Side-chain replacements in a minibinder against a cytochrome b5 heme-binding domain protein

The surface this binder covers is a patch of helices and loops, with aromatic, aliphatic and charged side chains, on a cytochrome b5 heme-binding domain-containing protein from seed plants. The binder is a helical miniprotein of 82 residues. Every structure and binding effect described here is computed, and none is measured.

Target sequence: MSGEDEEDETYAEETEEDETKKDEQAEQPAEEPLPDKEMTLEELKEFDGSDPSKPIYLAIKGRVYDVTVGKDFYEPGGPYHLFAGKDCSRALAKVSKIESDIVGNLDGLDERALGVLGEWEKRYKARYPLVARLV

Starting binder: MEEIMVLLKAILLMGISEGEDKYFKKLIEIIKKFSKKERKEIVSRLEKLLEENQREFLIKKMKKKKYGRKLIKFFEEVKNSQ

Folding the sequences together gives this model.
């Protein structure tokens, strides 16, 4: 089962890693540099998924991302709901779900944790729309 | 060990949330470099992470990828080893 590579040859090339170059190129060039829109932490809290008519947002390193397409993770009851409507920078760097880590403050984190945060940031930039700067 | 566990947990969760097989493959390769005793400890802590984050949800996401399925099997092999 895990060795079924015939899907690579006989099927749509996007189904697996056979054309991984698409993912790599999408990570590099398509990112919007910055929106002019600004958002405060108080405004951000309104986008925590509790109102299903609103998008779900979260912030990483001063940037607000629309994670609505990932709502299975972020909606109420989802495994990442605690991050919805919040600045998740420290929590992502530490891979922590402790409430006091769901903040933007990165003081005291070592290079390893900051590198982990950088990898998270790269992935959010590739997957989710950037909608505002956090102020 | 605690510092390396942060990295290993991050790799697992990134593979799941991004649906990227390379993270699962990388995780297997890294864990294999540890002693048998350390591998059991590492896998136990990663399984606990899955349980704390709605294991069935995360496992379903992992099973969509070849190395996600291989990682699940690898966890079982490590747990069942001597």
């Amino acid at each position: 089962m895990s060795g079924e590579d015939e899907e690579d040859e006989t099927y749509a090339e996007e189904t697996e890693e056979d054309e991984t170059k698409k993912d790599e190129q999408a990570e590099q060039p398509a990112e919007e540099p910055l929106p002019d829109k600004e958002m405060t932490l108080e405004e951000l809290k309104e986008f925590d998924g509790s109102d299903p008519s609103k998008p779900i947002y979260l912030a990483i390193k001063g940037r607000v991302y629309d994670v609505t397409v990932g709502k299975d993770f972020y909606e109420p009851g989802g495994p990442y709901h605690l991050f919805a409507g919040k600045d998740c920078s420290r929590a992502l760097a530490k891979v922590s779900k402790i409430e006091s880590d769901i903040v933007g403050n990165l003081d005291g984190l070592d290079e390893r944790a900051l590198g982990v945060l950088g990898e998270w940031e790269k992935r959010y930039k590739a997957r989710y729309p950037l909608v505002a700067r956090l102020v | 060990m605690e510092e390396i566990m942060v990295l290993l947990k991050a790799i697992l969760l990134m593979g799941i949330s991004e649906g990227e097989d390379k993270y699962f493959k990388k995780l297997i390769e890294i864990i294999k470099k540890f002693s048998k005793k350390e591998r059991k400890e590492i896998v136990s802590r990663l399984e606990k992470l899955l349980e704390e984050n709605q294991r069935e949800f995360l496992i379903k996401k992992m099973k969509k990828k070849k190395y996600g399925r291989k990682l699940i099997k690898f966890f079982e092999e490590v747990k069942n080893s001597q």

The binder's first helix runs past target residues Arg112, Val95, Trp120 and Phe73, while its fourth helix and the preceding loop lie near the target's Phe73 and Pro79. Each variant makes one replacement in the baseline, the best design so far, and is compared with it.

Problem. What does S17Y, in the binder's first helix, do to predicted affinity?

Solution. It stays about level, so the starting design remains the baseline. Ser17 touches target Phe73 and makes a backbone hydrogen bond to Arg127. Tyrosine keeps both, reaches the target's Tyr80, Trp120 and Tyr124, and hydrogen-bonds to Tyr74 and Tyr128. The binder also shifts, and the contacts do not explain why these additions bring no gain.

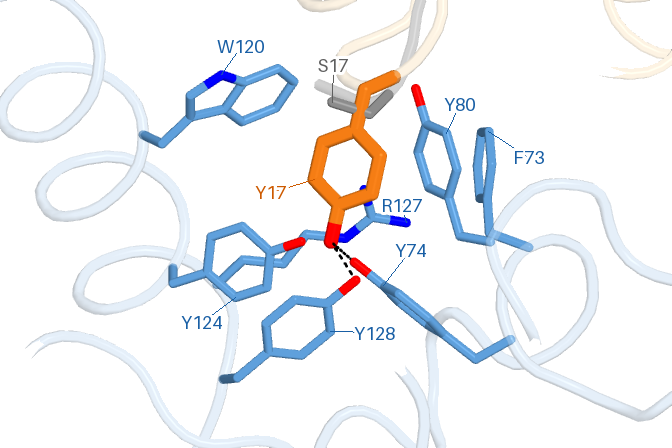
S17Y, with the old side chain gray, the new one orange and target residues blue, including Phe73, Tyr74, Trp120 and Tyr128. Each close-up shows one of several predicted models, with close polar atoms joined by dashes; the discussion ignores those that don't recur across predictions.

Problem. How does F57K, in the fourth helix, rank?

Solution. Far worse. Phe57 rests against target Asp72, Phe73 and Pro79, whereas the lysine variant cannot be placed reliably. A flexible, charged chain is probably a poor substitute for a flat ring against phenylalanine and proline, even with an aspartate nearby.

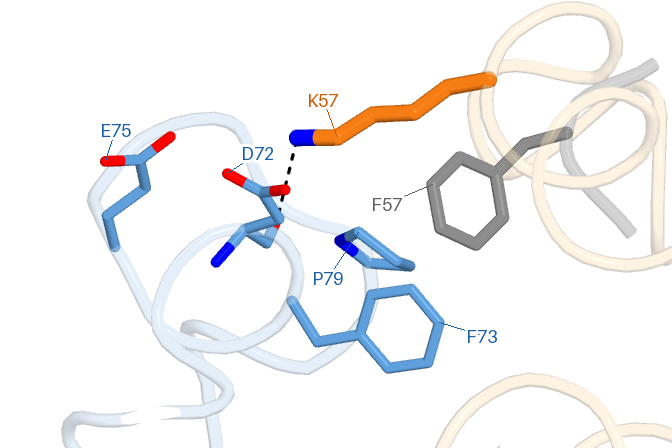
F57K beside target Asp72, Phe73, Glu75 and Pro79.

Problem. What follows from L13D, in the first helix?

Solution. Predicted affinity falls steeply. Leu13 lies against target Trp120, and with aspartate no dependable binding arrangement emerges. The likely cost is losing a nonpolar contact while pressing a carboxylate, which prefers water, toward the indole ring.

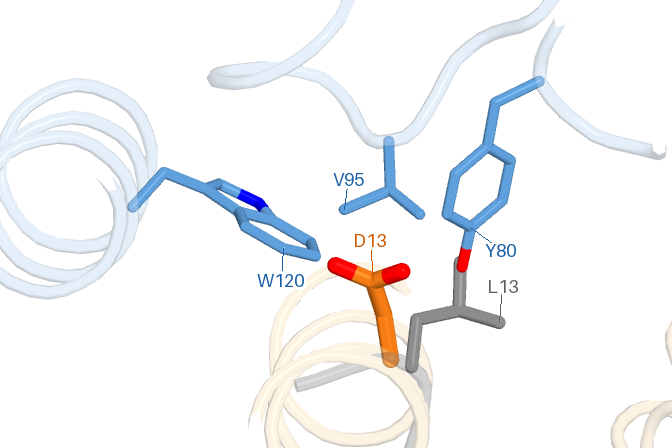
L13D overlaid on the earlier pose, with target Tyr80, Val95 and Trp120.

Problem. How does an acid fare in the fourth helix, in F57E?

Solution. The modelled interaction gets much weaker. Without the ring that meets target Asp72, Phe73 and Pro79, the binder's position becomes uncertain. Glutamate might repel Asp72, but lysine also does badly, so lost nonpolar packing is the simpler inference.

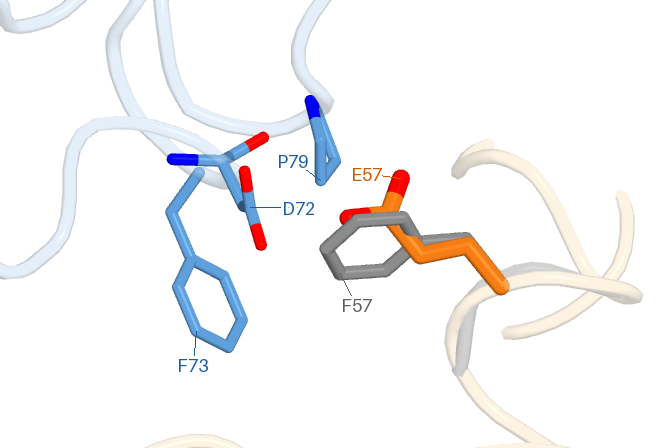
F57E overlaid on the earlier pose, with target Asp72, Phe73 and Pro79.

Problem. L13I exchanges a first-helix leucine for its isomer. Does that matter?

Solution. Yes, the variant ranks worse. Leucine contacts target Trp120, but isoleucine yields no trustworthy placement. The two are similarly hydrophobic, which points to shape: isoleucine branches closer to the backbone and may fit this spot less well.

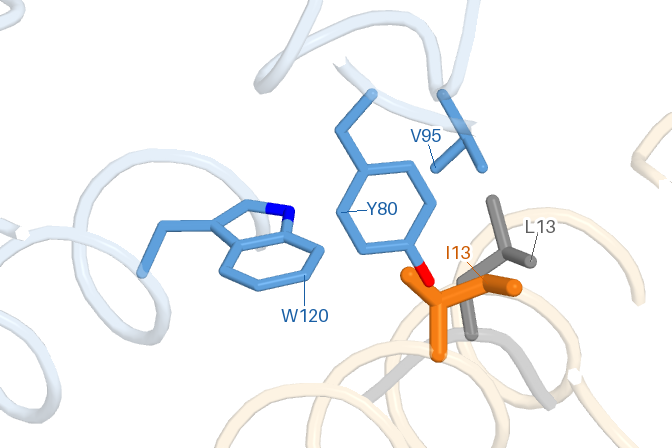
L13I near target Tyr80, Val95 and Trp120.

Problem. What is the effect of M14V, one residue further along?

Solution. Predicted affinity falls. Met14 lies along target Glu119 and Trp120, while the valine complex is too uncertain to read. A short, branched side chain plausibly lacks methionine's reach, and valine is also less suited to a helix.

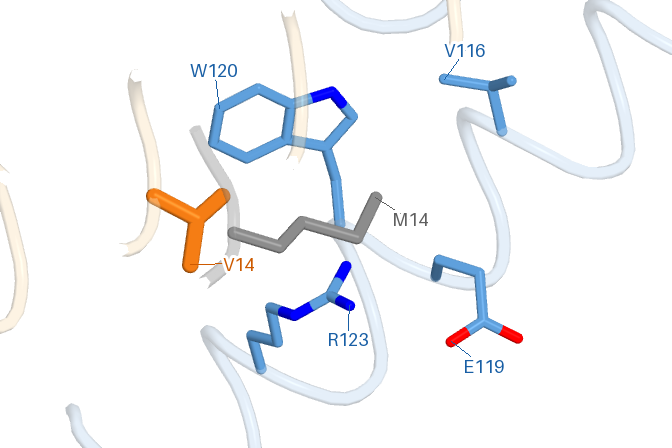
M14V with target Val116, Glu119, Trp120 and Arg123.

Problem. L7E puts a charge in the first helix. How does the model respond?

Solution. The modelled interaction gets stronger, and L7E enters the baseline. Leu7 only grazes target Val116. As the binder shifts, Glu7 settles against target Arg112 and forms a salt bridge. The gain probably comes from giving an underused position a charge that complements its neighbor.

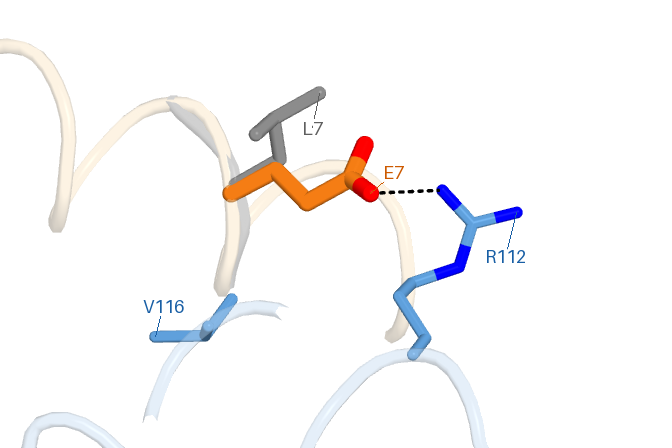
L7E with target Arg112 and Val116, the old binder overlaid on the new pose.

Problem. On this baseline, where does F57R in the fourth helix rank?

Solution. It ranks far worse. Phenylalanine's contacts with target Asp72, Phe73 and Pro79 again give way to an unresolved placement. Arginine is large and has a flat end, but its charge seems no more welcome than that of lysine or glutamate.

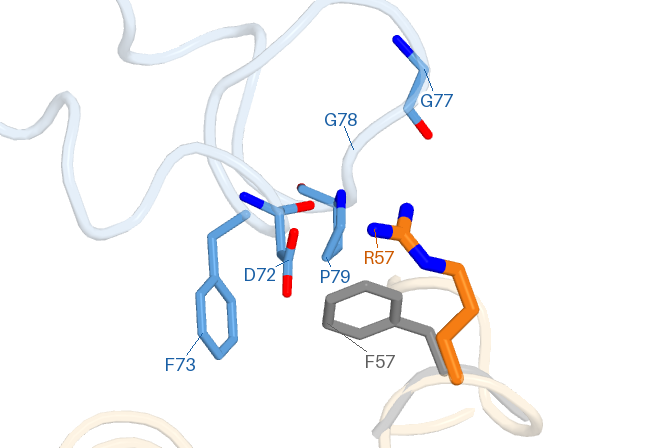
F57R overlaid on the earlier pose, with target Asp72, Phe73 and Pro79.

Problem. What happens with Q54N, in the loop before the fourth helix?

Solution. The modelled interaction weakens. Gln54 hydrogen-bonds to the backbone of target Gly77 and leans on Pro79. Asparagine carries the same amide on a chain one carbon shorter and only brushes those residues, so reduced reach may contribute.

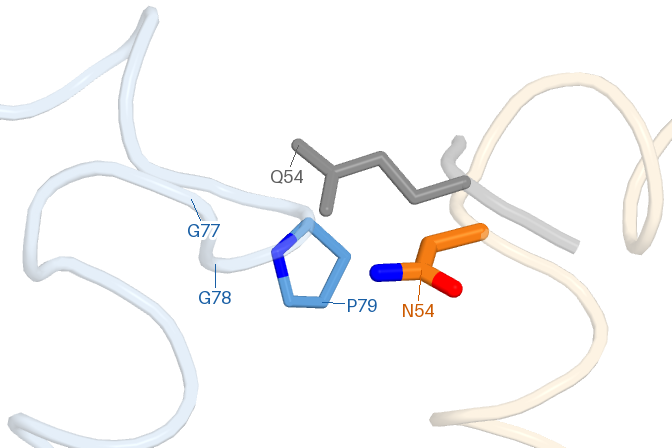
Q54N beside target Gly77, Gly78 and Pro79.

Problem. How does I16L, in the first helix, compare with the baseline?

Solution. It ranks worse. Ile16 sits against target Phe73, but leucine scarcely meets that ring and the binder moves. Branching near the backbone appears useful here, the reverse of the preference at binder position 13.

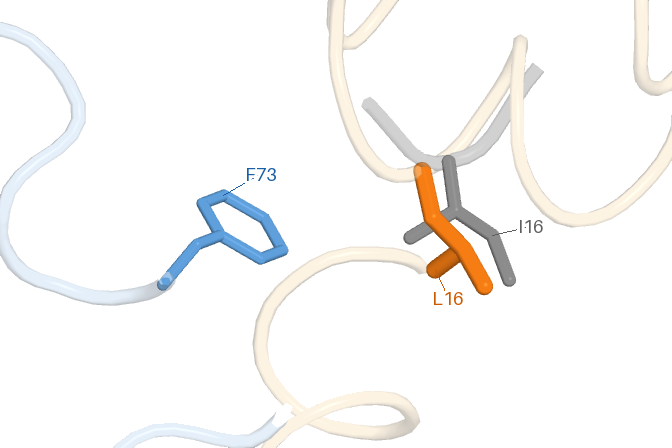
I16L next to target Phe73.

Problem. What does L13I do now that the first helix carries Glu7?

Solution. Predicted affinity falls again. This time isoleucine can be placed, and like leucine it touches target Trp120. The binder shifts, and its Lys22 leaves the like-charged target Arg123. These contacts do not explain the decline, though a poorer shape fit remains plausible.

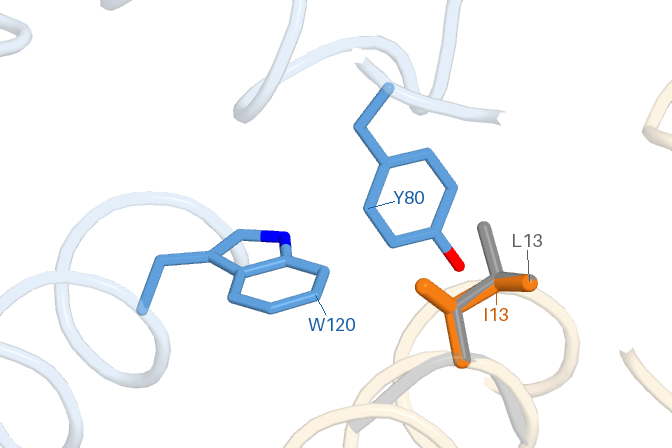
L13I with target Tyr80 and Trp120, the old binder overlaid on the new pose.

Problem. E3Q removes a charge near the start of the first helix. What results?

Solution. The ranking is about the same, and Glu3 stays. In this baseline it touches target Arg112 and lies near the negatively charged Asp110. Glutamine removes that like-charge pairing and hydrogen-bonds to Arg112. Perhaps losing repulsion from the acid balances losing attraction to the arginine.

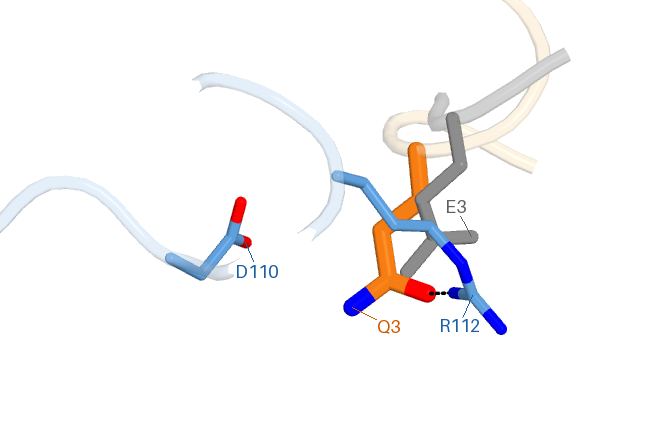
E3Q with target Asp110 and Arg112.

Problem. What comes of L58M, in the fourth helix?

Solution. Predicted affinity rises sharply, making L7E/L58M the baseline. Leu58 hardly reaches target Phe73, whereas methionine fits against Phe73, Pro79 and Tyr80. Its longer, unbranched chain probably fills space among these rings, and its polarizable sulfur suits aromatic neighbors.

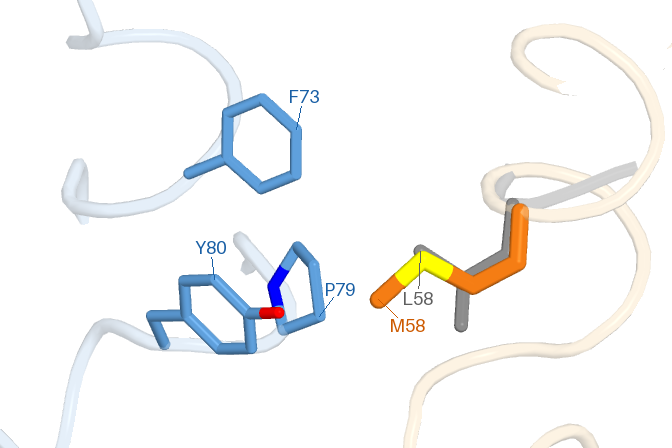
L58M with target Phe73, Pro79 and Tyr80.

Problem. How does E18F, at the end of the first helix, fare?

Solution. It ranks better and is carried forward. Glu18 contacts only target Arg123. Phenylalanine meets Trp120, Arg123, Tyr124 and Arg127, with a backbone hydrogen bond to Arg127. Aromatic rings and arginine side chains both offer surface to a phenyl group. That packing apparently outweighs any cost of the accompanying shift, which brings binder Glu3 near target Asp110 again.

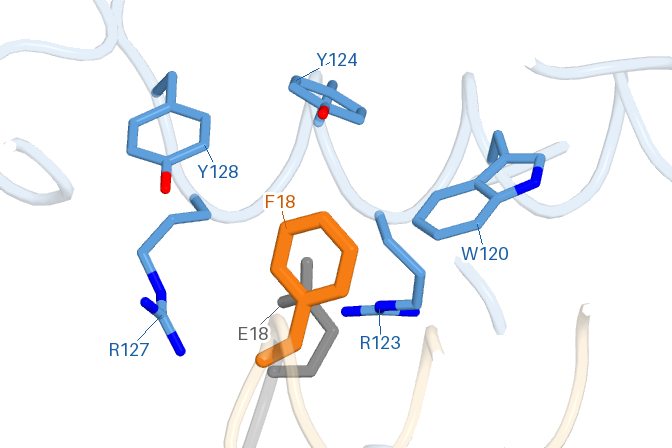
E18F with target Trp120, Arg123, Tyr124 and Arg127, the old binder overlaid on the new pose.

Problem. What does the loop replacement Q54D do?

Solution. Predicted affinity is essentially unchanged, and Gln54 is retained. Aspartate loses the hydrogen bond to target Gly77 and only skims Pro79, while the binder shifts and its Met58 leaves target Phe73. The contacts do not explain why this is tolerated when asparagine, on an earlier baseline, is not. Reach alone cannot be the rule.

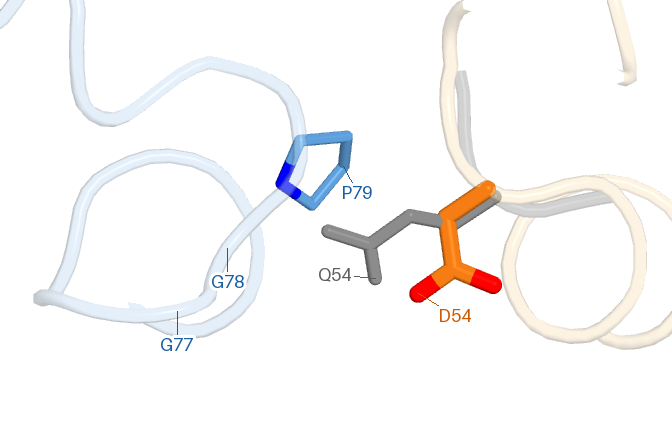
Q54D beside target Gly77, Gly78 and Pro79.

Problem. Does K9R, in the first helix, alter the ranking?

Solution. Not appreciably, so Lys9 stays. Both side chains touch target Val95, and arginine adds a hydrogen bond to its backbone. In the shifted complex, binder Glu3 and Val6 gain contacts with target Arg112, and Glu3 moves away from Asp110. These seemingly favorable changes yield no net predicted benefit.

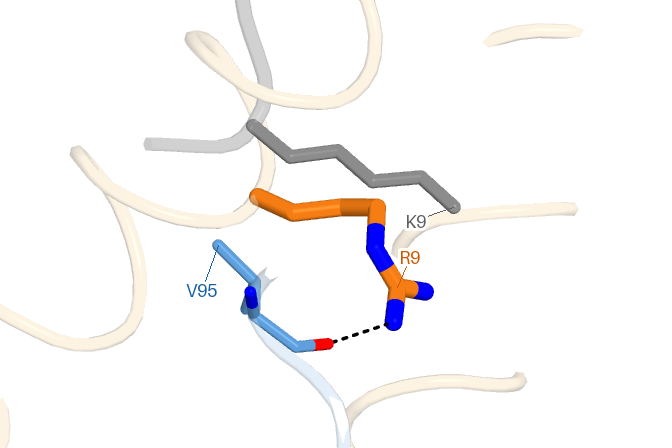
K9R next to target Val95.

Problem. M14Y places a ring in the first helix. What is the outcome?

Solution. The modelled interaction holds steady, and the baseline keeps Met14. Tyrosine preserves the packing against target Glu119 and Trp120 and hydrogen-bonds to the backbone of Val116. The binder shifts, gaining contacts through its Ser17 and Tyr23 but losing that between Met58 and target Phe73. Taken with valine, this suggests position 14 needs sufficient reach more than one particular residue.

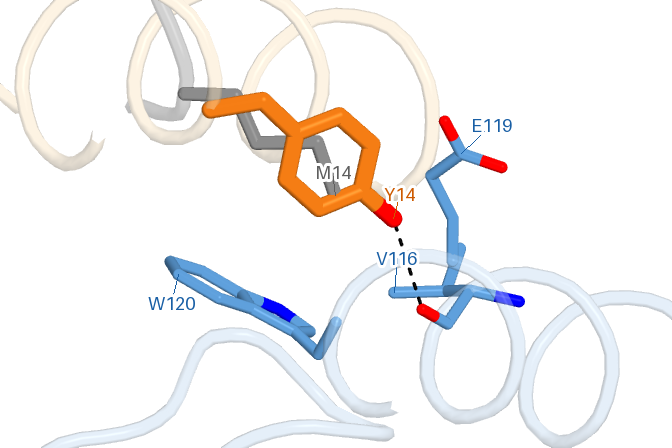
M14Y with target Val116, Glu119 and Trp120.

Problem. Where does K61H, in the fourth helix, rank?

Solution. About level with the baseline, which is kept. Lys61 forms a salt bridge with target Asp72 and touches Phe73, and histidine retains only the ring contact. The bridge may be worth little, or its loss may be offset as binder Glu3 parts from target Asp110.

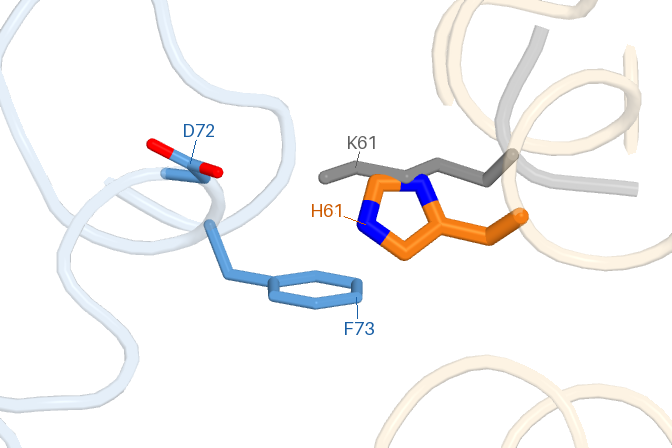
K61H beside target Asp72 and Phe73.

Problem. What effect does K22R have in the second helix?

Solution. Predicted affinity barely moves, and Lys22 remains. Either residue touches target Asp23 and sits near the like-charged Arg123, so the charge balance is presumably similar. Binder Tyr23 loses its packing against target Arg123 at no evident cost.

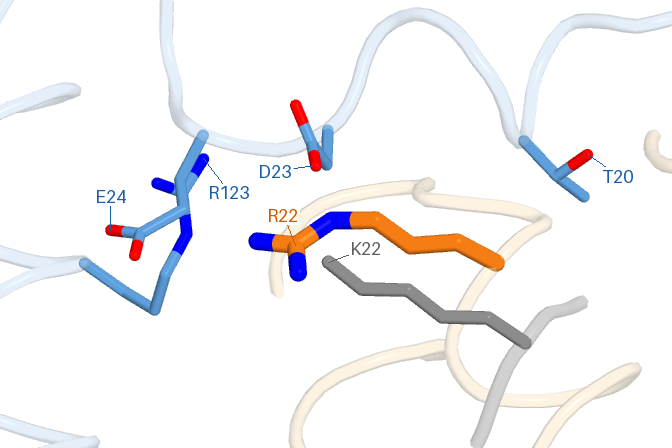
K22R with target Thr20, Asp23, Glu24 and Arg123.

The best design overall is L7E/E18F/L58M. It ranks far better than the start, and its interface is predicted with confidence.

Final binder: MEEIMVELKAILLMGISFGEDKYFKKLIEIIKKFSKKERKEIVSRLEKLLEENQREFMIKKMKKKKYGRKLIKFFEEVKNSQ

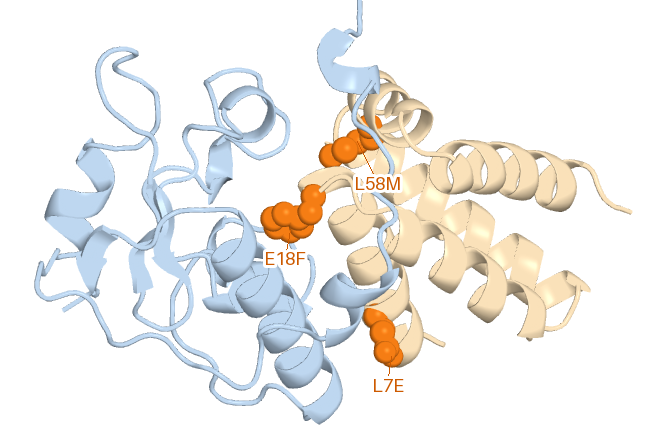
The final complex, with the target pale blue, the binder pale orange and side chains that differ from the start as orange spheres.

The predictions favor a binder that covers this target's rings with well-fitted nonpolar side chains. Around target Phe73, Pro79 and Tyr80, they favor phenylalanine at binder position 57, methionine at 58 and isoleucine at 16. Around target Trp120, they favor leucine at binder position 13, a long side chain such as methionine or tyrosine at 14, and phenylalanine at 18. Among polar contacts, glutamate at binder position 7 suits target Arg112, and glutamine at 54 reaches the target's Gly77 backbone, although aspartate ranks similarly.

The modelled outcomes argue most strongly against charge at binder position 57 and aspartate at 13. They also disfavor valine at 14 and some conservative-looking exchanges: isoleucine at 13, leucine at 16 and asparagine at 54. Extra hydrogen bonds from binder positions 3, 9, 14 and 17 leave predicted affinity about where it is, so an added contact should not be assumed to be a gain.